# Fitting a minibinder to the helical surface of FliS

The site considered here on the flagellar secretion chaperone FliS, from Betaproteobacteria, poses a problem of mixed chemistry. Its helices present a nonpolar strip, rich in leucine and bordered by charged side chains. A binder has to cover that strip while leaving the nearby charges either paired or in contact with water.

Target sequence: MFSPQLSTRPGRPNPFANAYRQIGHQTAVATATPHRLIEMLFEGLMDALAQARGAIRAGQVEAKGRALGRAARIVDEGLRAALDLRGGGALAADLHALYGYLSMRLTSANLHSDEQAIEECQRLLAPLKDAWHEIGPKVDGHAR

Starting minibinder, 84 residues long: SKELLDAINGFINFLEWVAEAAIELFDEKDKNRILRKVVGYLEQAAKDTEERAEKSKDEEEKKALLKLAKKARRYAEEFRGKIN

Predicted complex (target, then binder):
């Protein structure tokens, strides 16, 4: 006769899901899941970066400044601020460092109209957005 | 620059985590698709980091960048081996 284990699992929660747990308690969009809120931030960020590059190419300084300002706010006030540094473990700390670097690069891109700095940000962000999309159904704590 | 090194390291660790999640949580078809993407991202990160190391005038920074590039390439090789 086997002893059943109780229903608890001692394993660690998925660190990626835990890195952003705070965002699920925000009231800005009551109908969006926690996973969808972060996905919307990535979408808005990539859109702002594309707009900034277009504005640089067109010589549109005010449009560039608005696009890069929006991108920086999404990084700092959305993605970076949503990290749970106390409970999100090493992944939250790693992402916090990455977002800090991106914030620095966006500030430099705005000051110097540096399209290559924007391209660097896009290359680092695309895998994050792609991975968030790919693994979200398995790691999202979304209530069914 | 410490900020650059920490960012590259964090990015590589993130990709390693994604690969481990793919292996643990997904069926073979989806695992293989995700691992192919992760391997590609790791190889590109290694290439970009090697290029930065070539241009660096700081010998300590160059050594750190090459160590990170080697880390990224080692992960890429490991995860490529898990694609069926």
């Amino acid at each position: 006769m086997f002893s059943p284990q109780l229903s608890t699992r001692p394993g660690r929660p998925n660190p990626f899901a835990n890195a952003y747990r705070q965002i699920g308690h925000q009231t800005a969009v009551a109908t969006a899941t926690p996973h969808r809120l972060i996905e919307m931030l990535f979408e808005g960020l990539m859109d702002a970066l594309a707009q900034a590059r277009g504005a640089i190419r067109a010589g549109q300084v005010e449009a560039k400044g608005r696009a890069l300002g929006r991108a920086a706010r999404i990084v700092d006030e959305g993605l970076r601020a949503a990290l749970d540094l106390r409970g999100g473990g090493a992944l939250a700390a790693d992402l916090h460092a990455l977002y800090g670097y991106l914030s620095m690069r966006l500030t430099s891109a705005n000051l110097h109209s540096d399209e290559q700095a924007i391209e660097e940000c896009q290359r680092l962000l695309a895998p994050l957005k792609d991975a968030w999309h790919e693994i979200g159904p398995k790691v999202d704590g979304h209530a069914r | 620059s410490k900020e650059l090194l920490d960012a590259i390291n964090g990015f590589i660790n993130f990709l390693e985590w994604v690969a481990e999640a793919a292996i643990e949580l997904f069926d073979e078809k989806d695992k293989n698709r995700i691992l192919r993407k992760v391997v590609g991202y790791l190889e590109q990160a290694a290439k970009d980091t090697e290029e930065r190391a070539e241009k660096s005038k700081d010998e300590e920074e160059k050594k750190a960048l090459l160590k990170l590039a080697k880390k990224a390439r080692r992960y890429a090789e490991e995860f490529r081996g898990k694609i069926n």

In the starting design, binder helix 1 lies along the nonpolar strip, while helix 2 makes mostly polar contacts with target residues E120, R123, D130 and E134. Each trial makes one mutation in the parent, meaning the best design so far. All structures and outcomes below are model-based predictions, untested by experiment.

## Trial 1: L15F

When it comes to L15F, in binder helix 1, predicted binding gets far better. The original leucine only grazes target P127, whereas phenylalanine rests against target P127, L128 and A131. Binder K37 and Y41 also gain packing against target E134 and D130, respectively. The larger, flat ring probably fills nonpolar space that leucine leaves open. This variant becomes the parent.

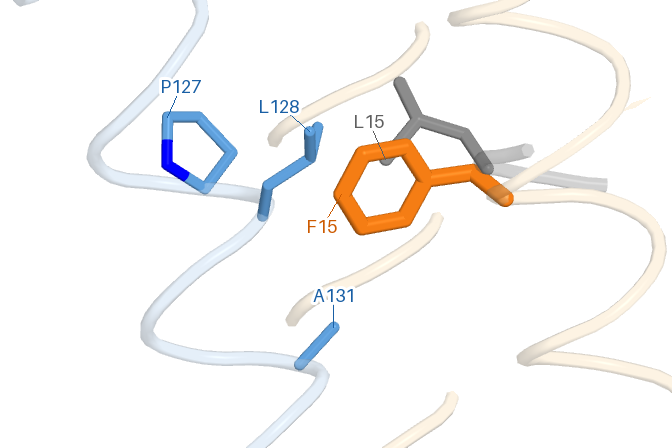
L15F beside target P127, L128 and A131, with the old side chain in gray, the new one in orange and target residues in blue. Dashes in these pictures mark polar contacts in a single prediction; the description keeps to bonds found in a majority of the models.

## Trial 2: R52K

With R52K in binder helix 2, predicted affinity roughly matches that of the parent. Lysine keeps the salt bridge that arginine makes with target E120, although binder L25 loses its packing against target K138. Either long, positive side chain seems adequate here. The parent keeps R52.

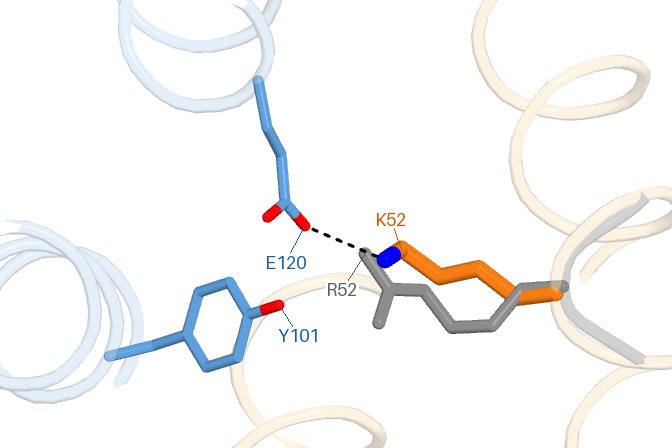
R52K near target Y101 and E120, with the old binder overlaid on the new pose.

## Trial 3: R33P

Against the target, the R33P form is predicted to perform worse than the parent. In binder helix 2, R33 forms a salt bridge with target E134, while proline makes no lasting contact. The lost charge pair is a likely cause, and proline may also strain the helix because it lacks a backbone amide hydrogen. R33 stays.

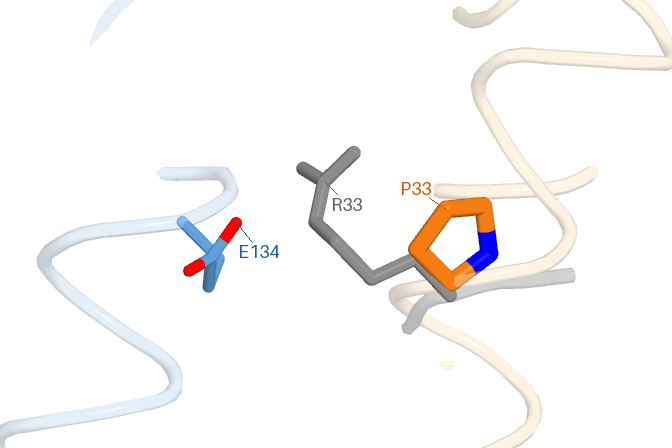
R33P shown with target E134.

## Trial 4: K37R

If K37R is introduced into binder helix 2, the predicted verdict is weaker binding. Lysine lies against target D130 and E134 and forms salt bridges with both. Arginine preserves the bridges but loses the packing against E134. Charge alone is apparently not enough, and the broad guanidinium group may fit these carboxylates less well than the slender lysine does. The mutation is dropped.

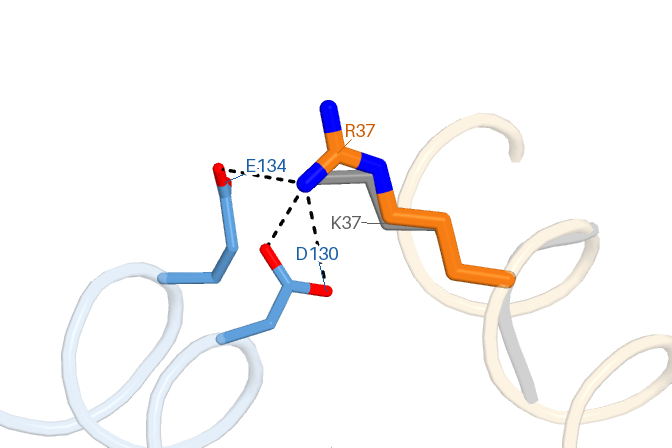
K37R beside target D130 and E134.

## Trial 5: F14L

Once F14L is made in helix 1, the binder is predicted to hold the target far more loosely. Phenylalanine spans target L91, L95, L128 and A131. Leucine still meets the target leucines but no longer reaches A131, and binder K37 loses its packing against target E134. Both side chains are hydrophobic, so the size and shape of the ring probably make the difference. F14 is retained.

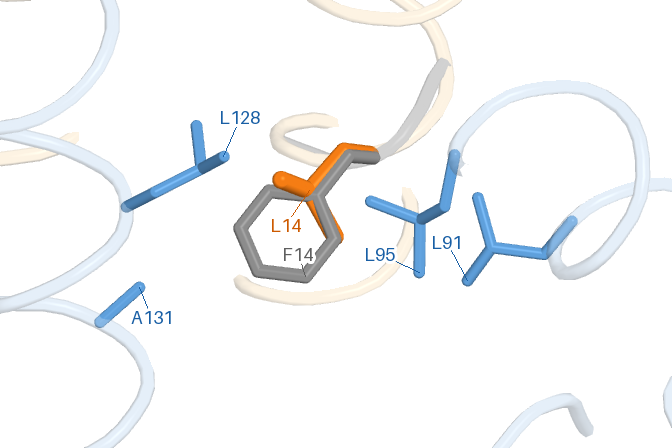
F14L among target L91, L95, L128 and A131.

## Trial 6: F15W

As for F15W, in binder helix 1, modelled binding gets far worse. Tryptophan keeps phenylalanine's contacts with target P127 and A131 but loses L128, and binder Y41 stops packing against target D130. Together with trial 1, this suggests a space of limited size, which leucine underfills and the bulkier indole cannot enter properly. The parent keeps F15.

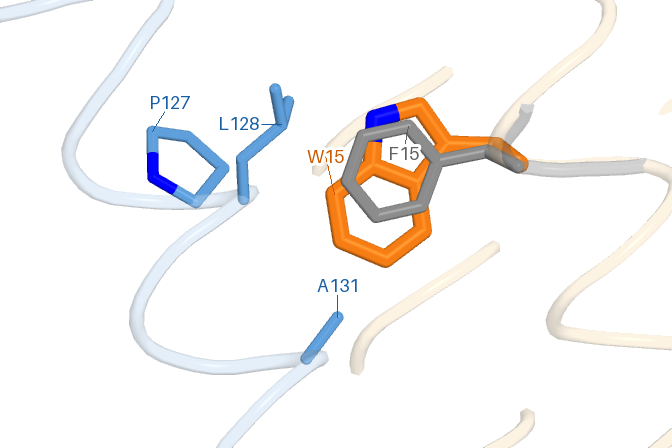
F15W near target P127, L128 and A131, with the old binder overlaid on the new pose.

## Trial 7: K37T

With K37T on the binder, computed affinity falls far below that of the parent. In place of lysine's packing and salt bridges with target D130 and E134, threonine makes only a glancing contact with D130. It presumably lacks both the reach and the charge for this acidic pair, and its beta-branched shape is also less suited to a helix. K37 remains.

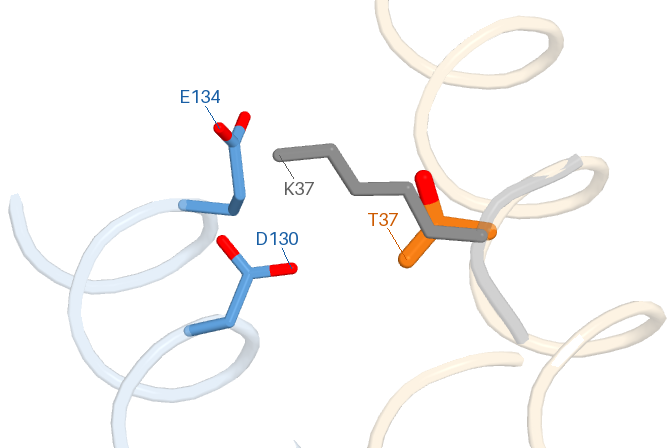
K37T shown with target D130 and E134.

## Trial 8: A21V

The A21V form is predicted to perform better against the target than the parent. Alanine at this position in binder helix 1 has no persistent target contact, but valine reaches target I135. Binder V18 gives up its own contact with I135, so the benefit may come from covering that isoleucine more snugly. The new parent carries L15F and A21V.

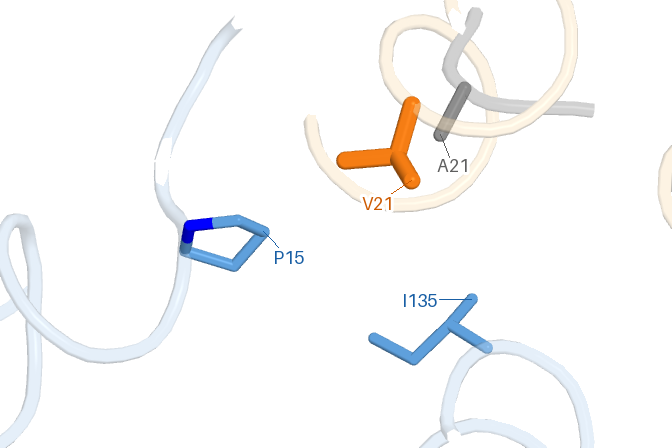
A21V near target P15 and I135.

## Trial 9: F26V

If F26V is introduced into the loop after binder helix 1, the expected result is a large loss of binding. Phenylalanine lies against target I135 and K138, while valine touches only K138. Binder L25 also loses its packing against K138. A new salt bridge between binder D30 and target K138 does not make up the difference, which suggests that nonpolar coverage matters more here than an added charge pair. F26 stays.

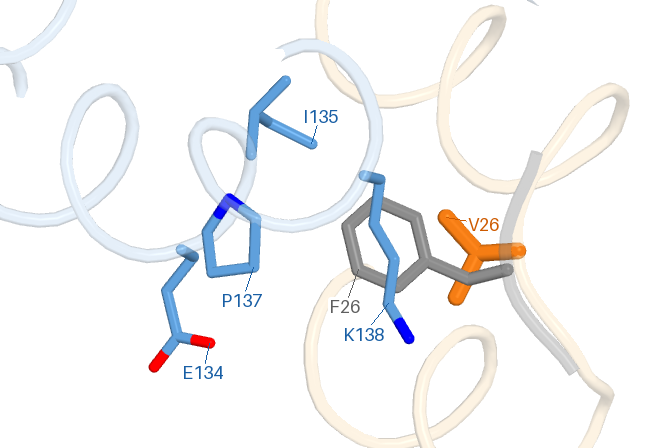
F26V beside target E134, I135, P137 and K138.

## Trial 10: Y41H

Once Y41H is placed in helix 2, the binder is predicted to bind about as before. Histidine still rests on target P127 but loses tyrosine's packing and hydrogen bond with target D130. Elsewhere, binder W17 trades contact with target P15 for a hydrogen bond to the backbone of target N14, and binder E24 and L25 pick up target P15 and F16, respectively. These gains may offset the loss, or the tyrosine hydrogen bond may be worth little. The parent keeps Y41.

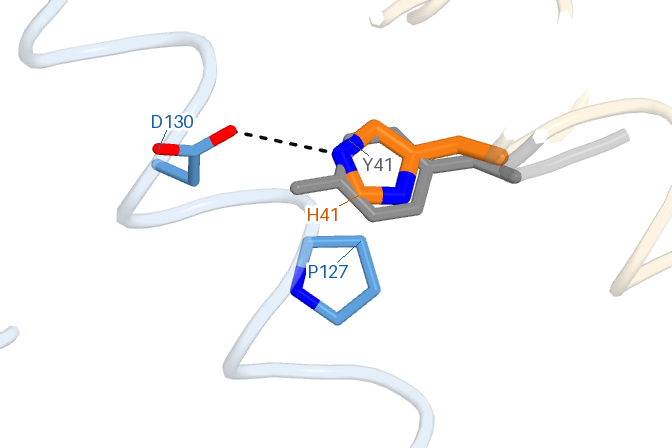
Y41H next to target P127 and D130.

## Trial 11: W17L

Now, when it comes to W17L in binder helix 1, predicted binding stays about where it is. Tryptophan contacts target P15, L91 and I135, whereas leucine contacts target F16 and L91. Binder F14 also loses touch with target L91. The contacts do not explain why these losses cost so little, but a smaller hydrophobic residue appears acceptable. The mutation is not carried forward.

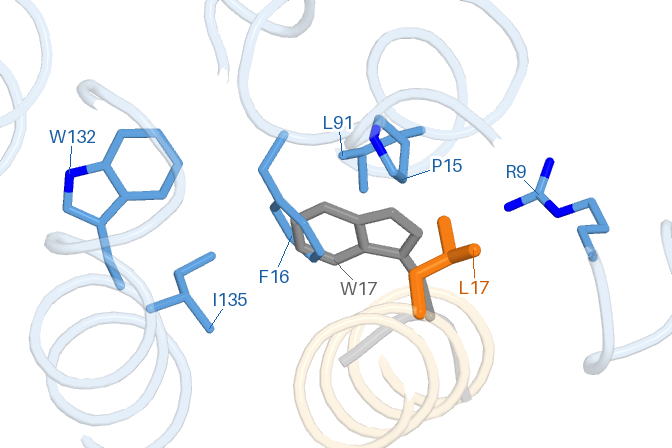
W17L with target R9, P15, F16, L91, W132 and I135.

## Trial 12: L4A

With L4A near the start of binder helix 1, modelled affinity is about level with the parent's. Alanine touches target Y101 just as leucine does, and binder R52 gains a hydrogen bond to that tyrosine. Leucine's extra carbons may add little, or the new bond may compensate for them. L4 stays in the parent.

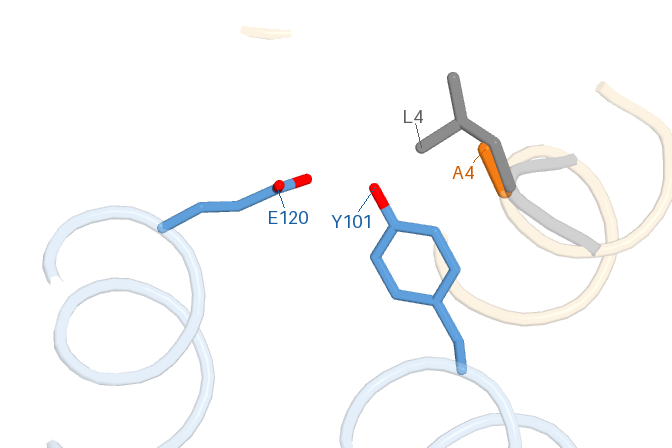
L4A near target Y101 and E120.

## Trial 13: K37N

Against the target, the K37N form is computed to do worse than the parent. Asparagine merely brushes target D130, giving up lysine's salt bridges and packing with D130 and E134. Binder I34 also loses contact with target E134. As with threonine, a short, neutral side chain seems a poor substitute at this helix 2 position, even though it can form hydrogen bonds. K37 is kept.

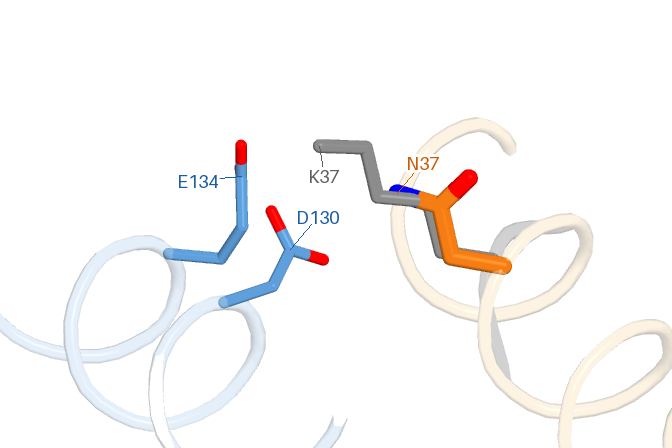
K37N beside target D130 and E134.

## Trial 14: L25N

If L25N is introduced at the end of binder helix 1, the prediction is essentially no change in binding. Like leucine, asparagine lies against target K138 and has a backbone hydrogen bond with it. A backbone bond need not depend on the identity of this side chain, which may explain the tolerance for a polar residue. The parent retains L25.

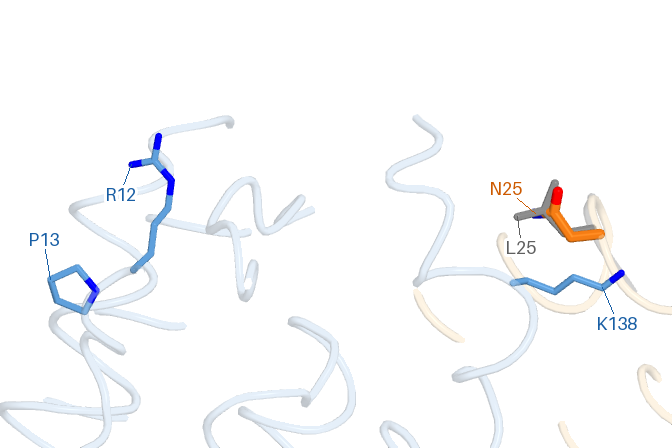
L25N with target R12, P13 and K138.

## Trial 15: I34F

Once I34F is made in helix 2, the binder is expected to hold the target more loosely. Isoleucine touches only target E134, while phenylalanine also reaches target A131 and I135. Binder V18 regains target I135, but binder K37 loses its packing against target E134. The ring may be crowding that lysine, a reminder that added contacts need not mean a better fit. I34 stays.

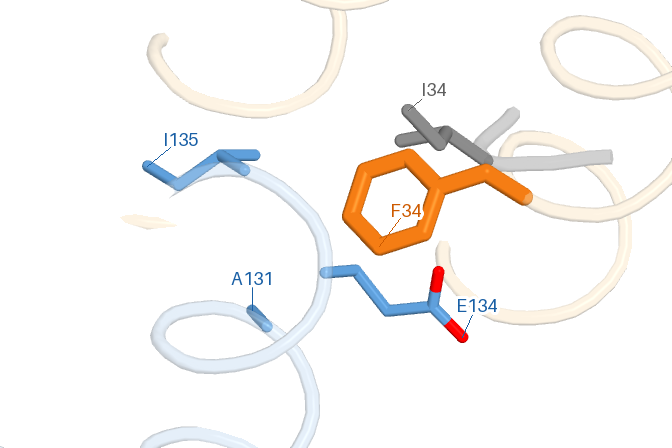
I34F beside target A131, E134 and I135.

## Trial 16: A7L

In the case of A7L, in binder helix 1, predicted binding gets far worse. Leucine keeps alanine's contacts with target L98 and Y101 and adds target L124. However, packing is lost between binder E3 and target M104, and between binder Y41 and target D130. Losses on both binder helices suggest that the larger side chain acts as a wedge where the proteins sit close together. A7 is retained.

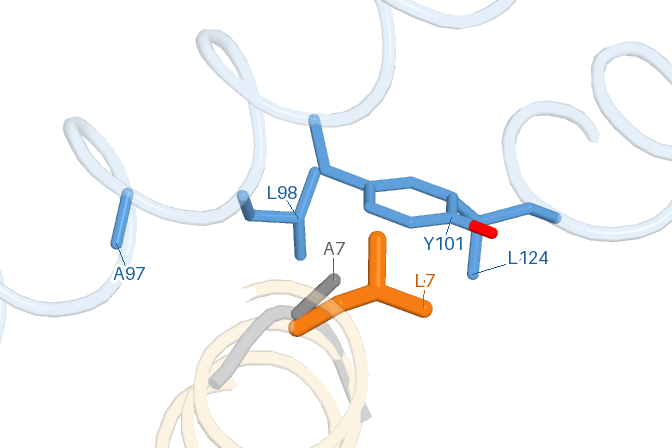
A7L among target A97, L98, Y101 and L124.

## What FliS wants from a binder

The best design carries L15F and A21V. It is predicted to bind far better than the starting design, and its interface is modelled with confidence.

Final sequence: SKELLDAINGFINFFEWVAEVAIELFDEKDKNRILRKVVGYLEQAAKDTEERAEKSKDEEEKKALLKLAKKARRYAEEFRGKIN

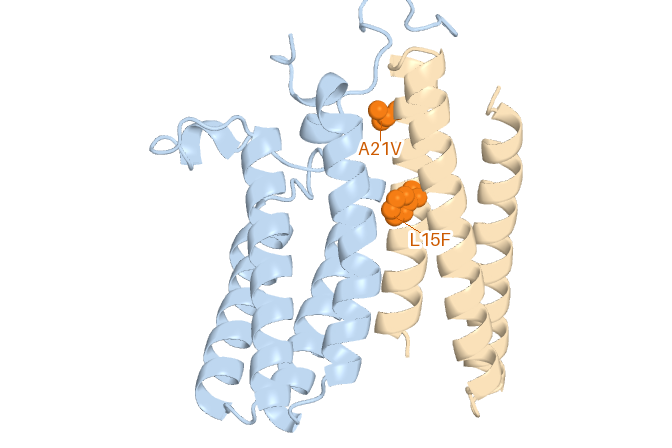
The final complex, with the target in pale blue, the binder in pale orange and the side chains from L15F and A21V as orange spheres.

The predictions favor a closely fitted nonpolar core. Phenylalanines at binder positions 14 and 15 cover the target surface around L128 and A131, while binder V21 and F26 cover target I135. Along the acidic edge, they favor arginine at binder position 33 for target E134, and lysine at position 37 for both D130 and E134.

Binder positions 4, 17, 25, 41 and 52 look more forgiving, although each is tested with only one substitute, and the one at 52 preserves the charge. The predictions argue against shrinking binder F14 or F26, placing proline at 33, or replacing K37, even with arginine. They also disfavor excess bulk, in the form of leucine at 7, tryptophan at 15 or phenylalanine at 34. A larger side chain appears to help only where the target leaves room for it.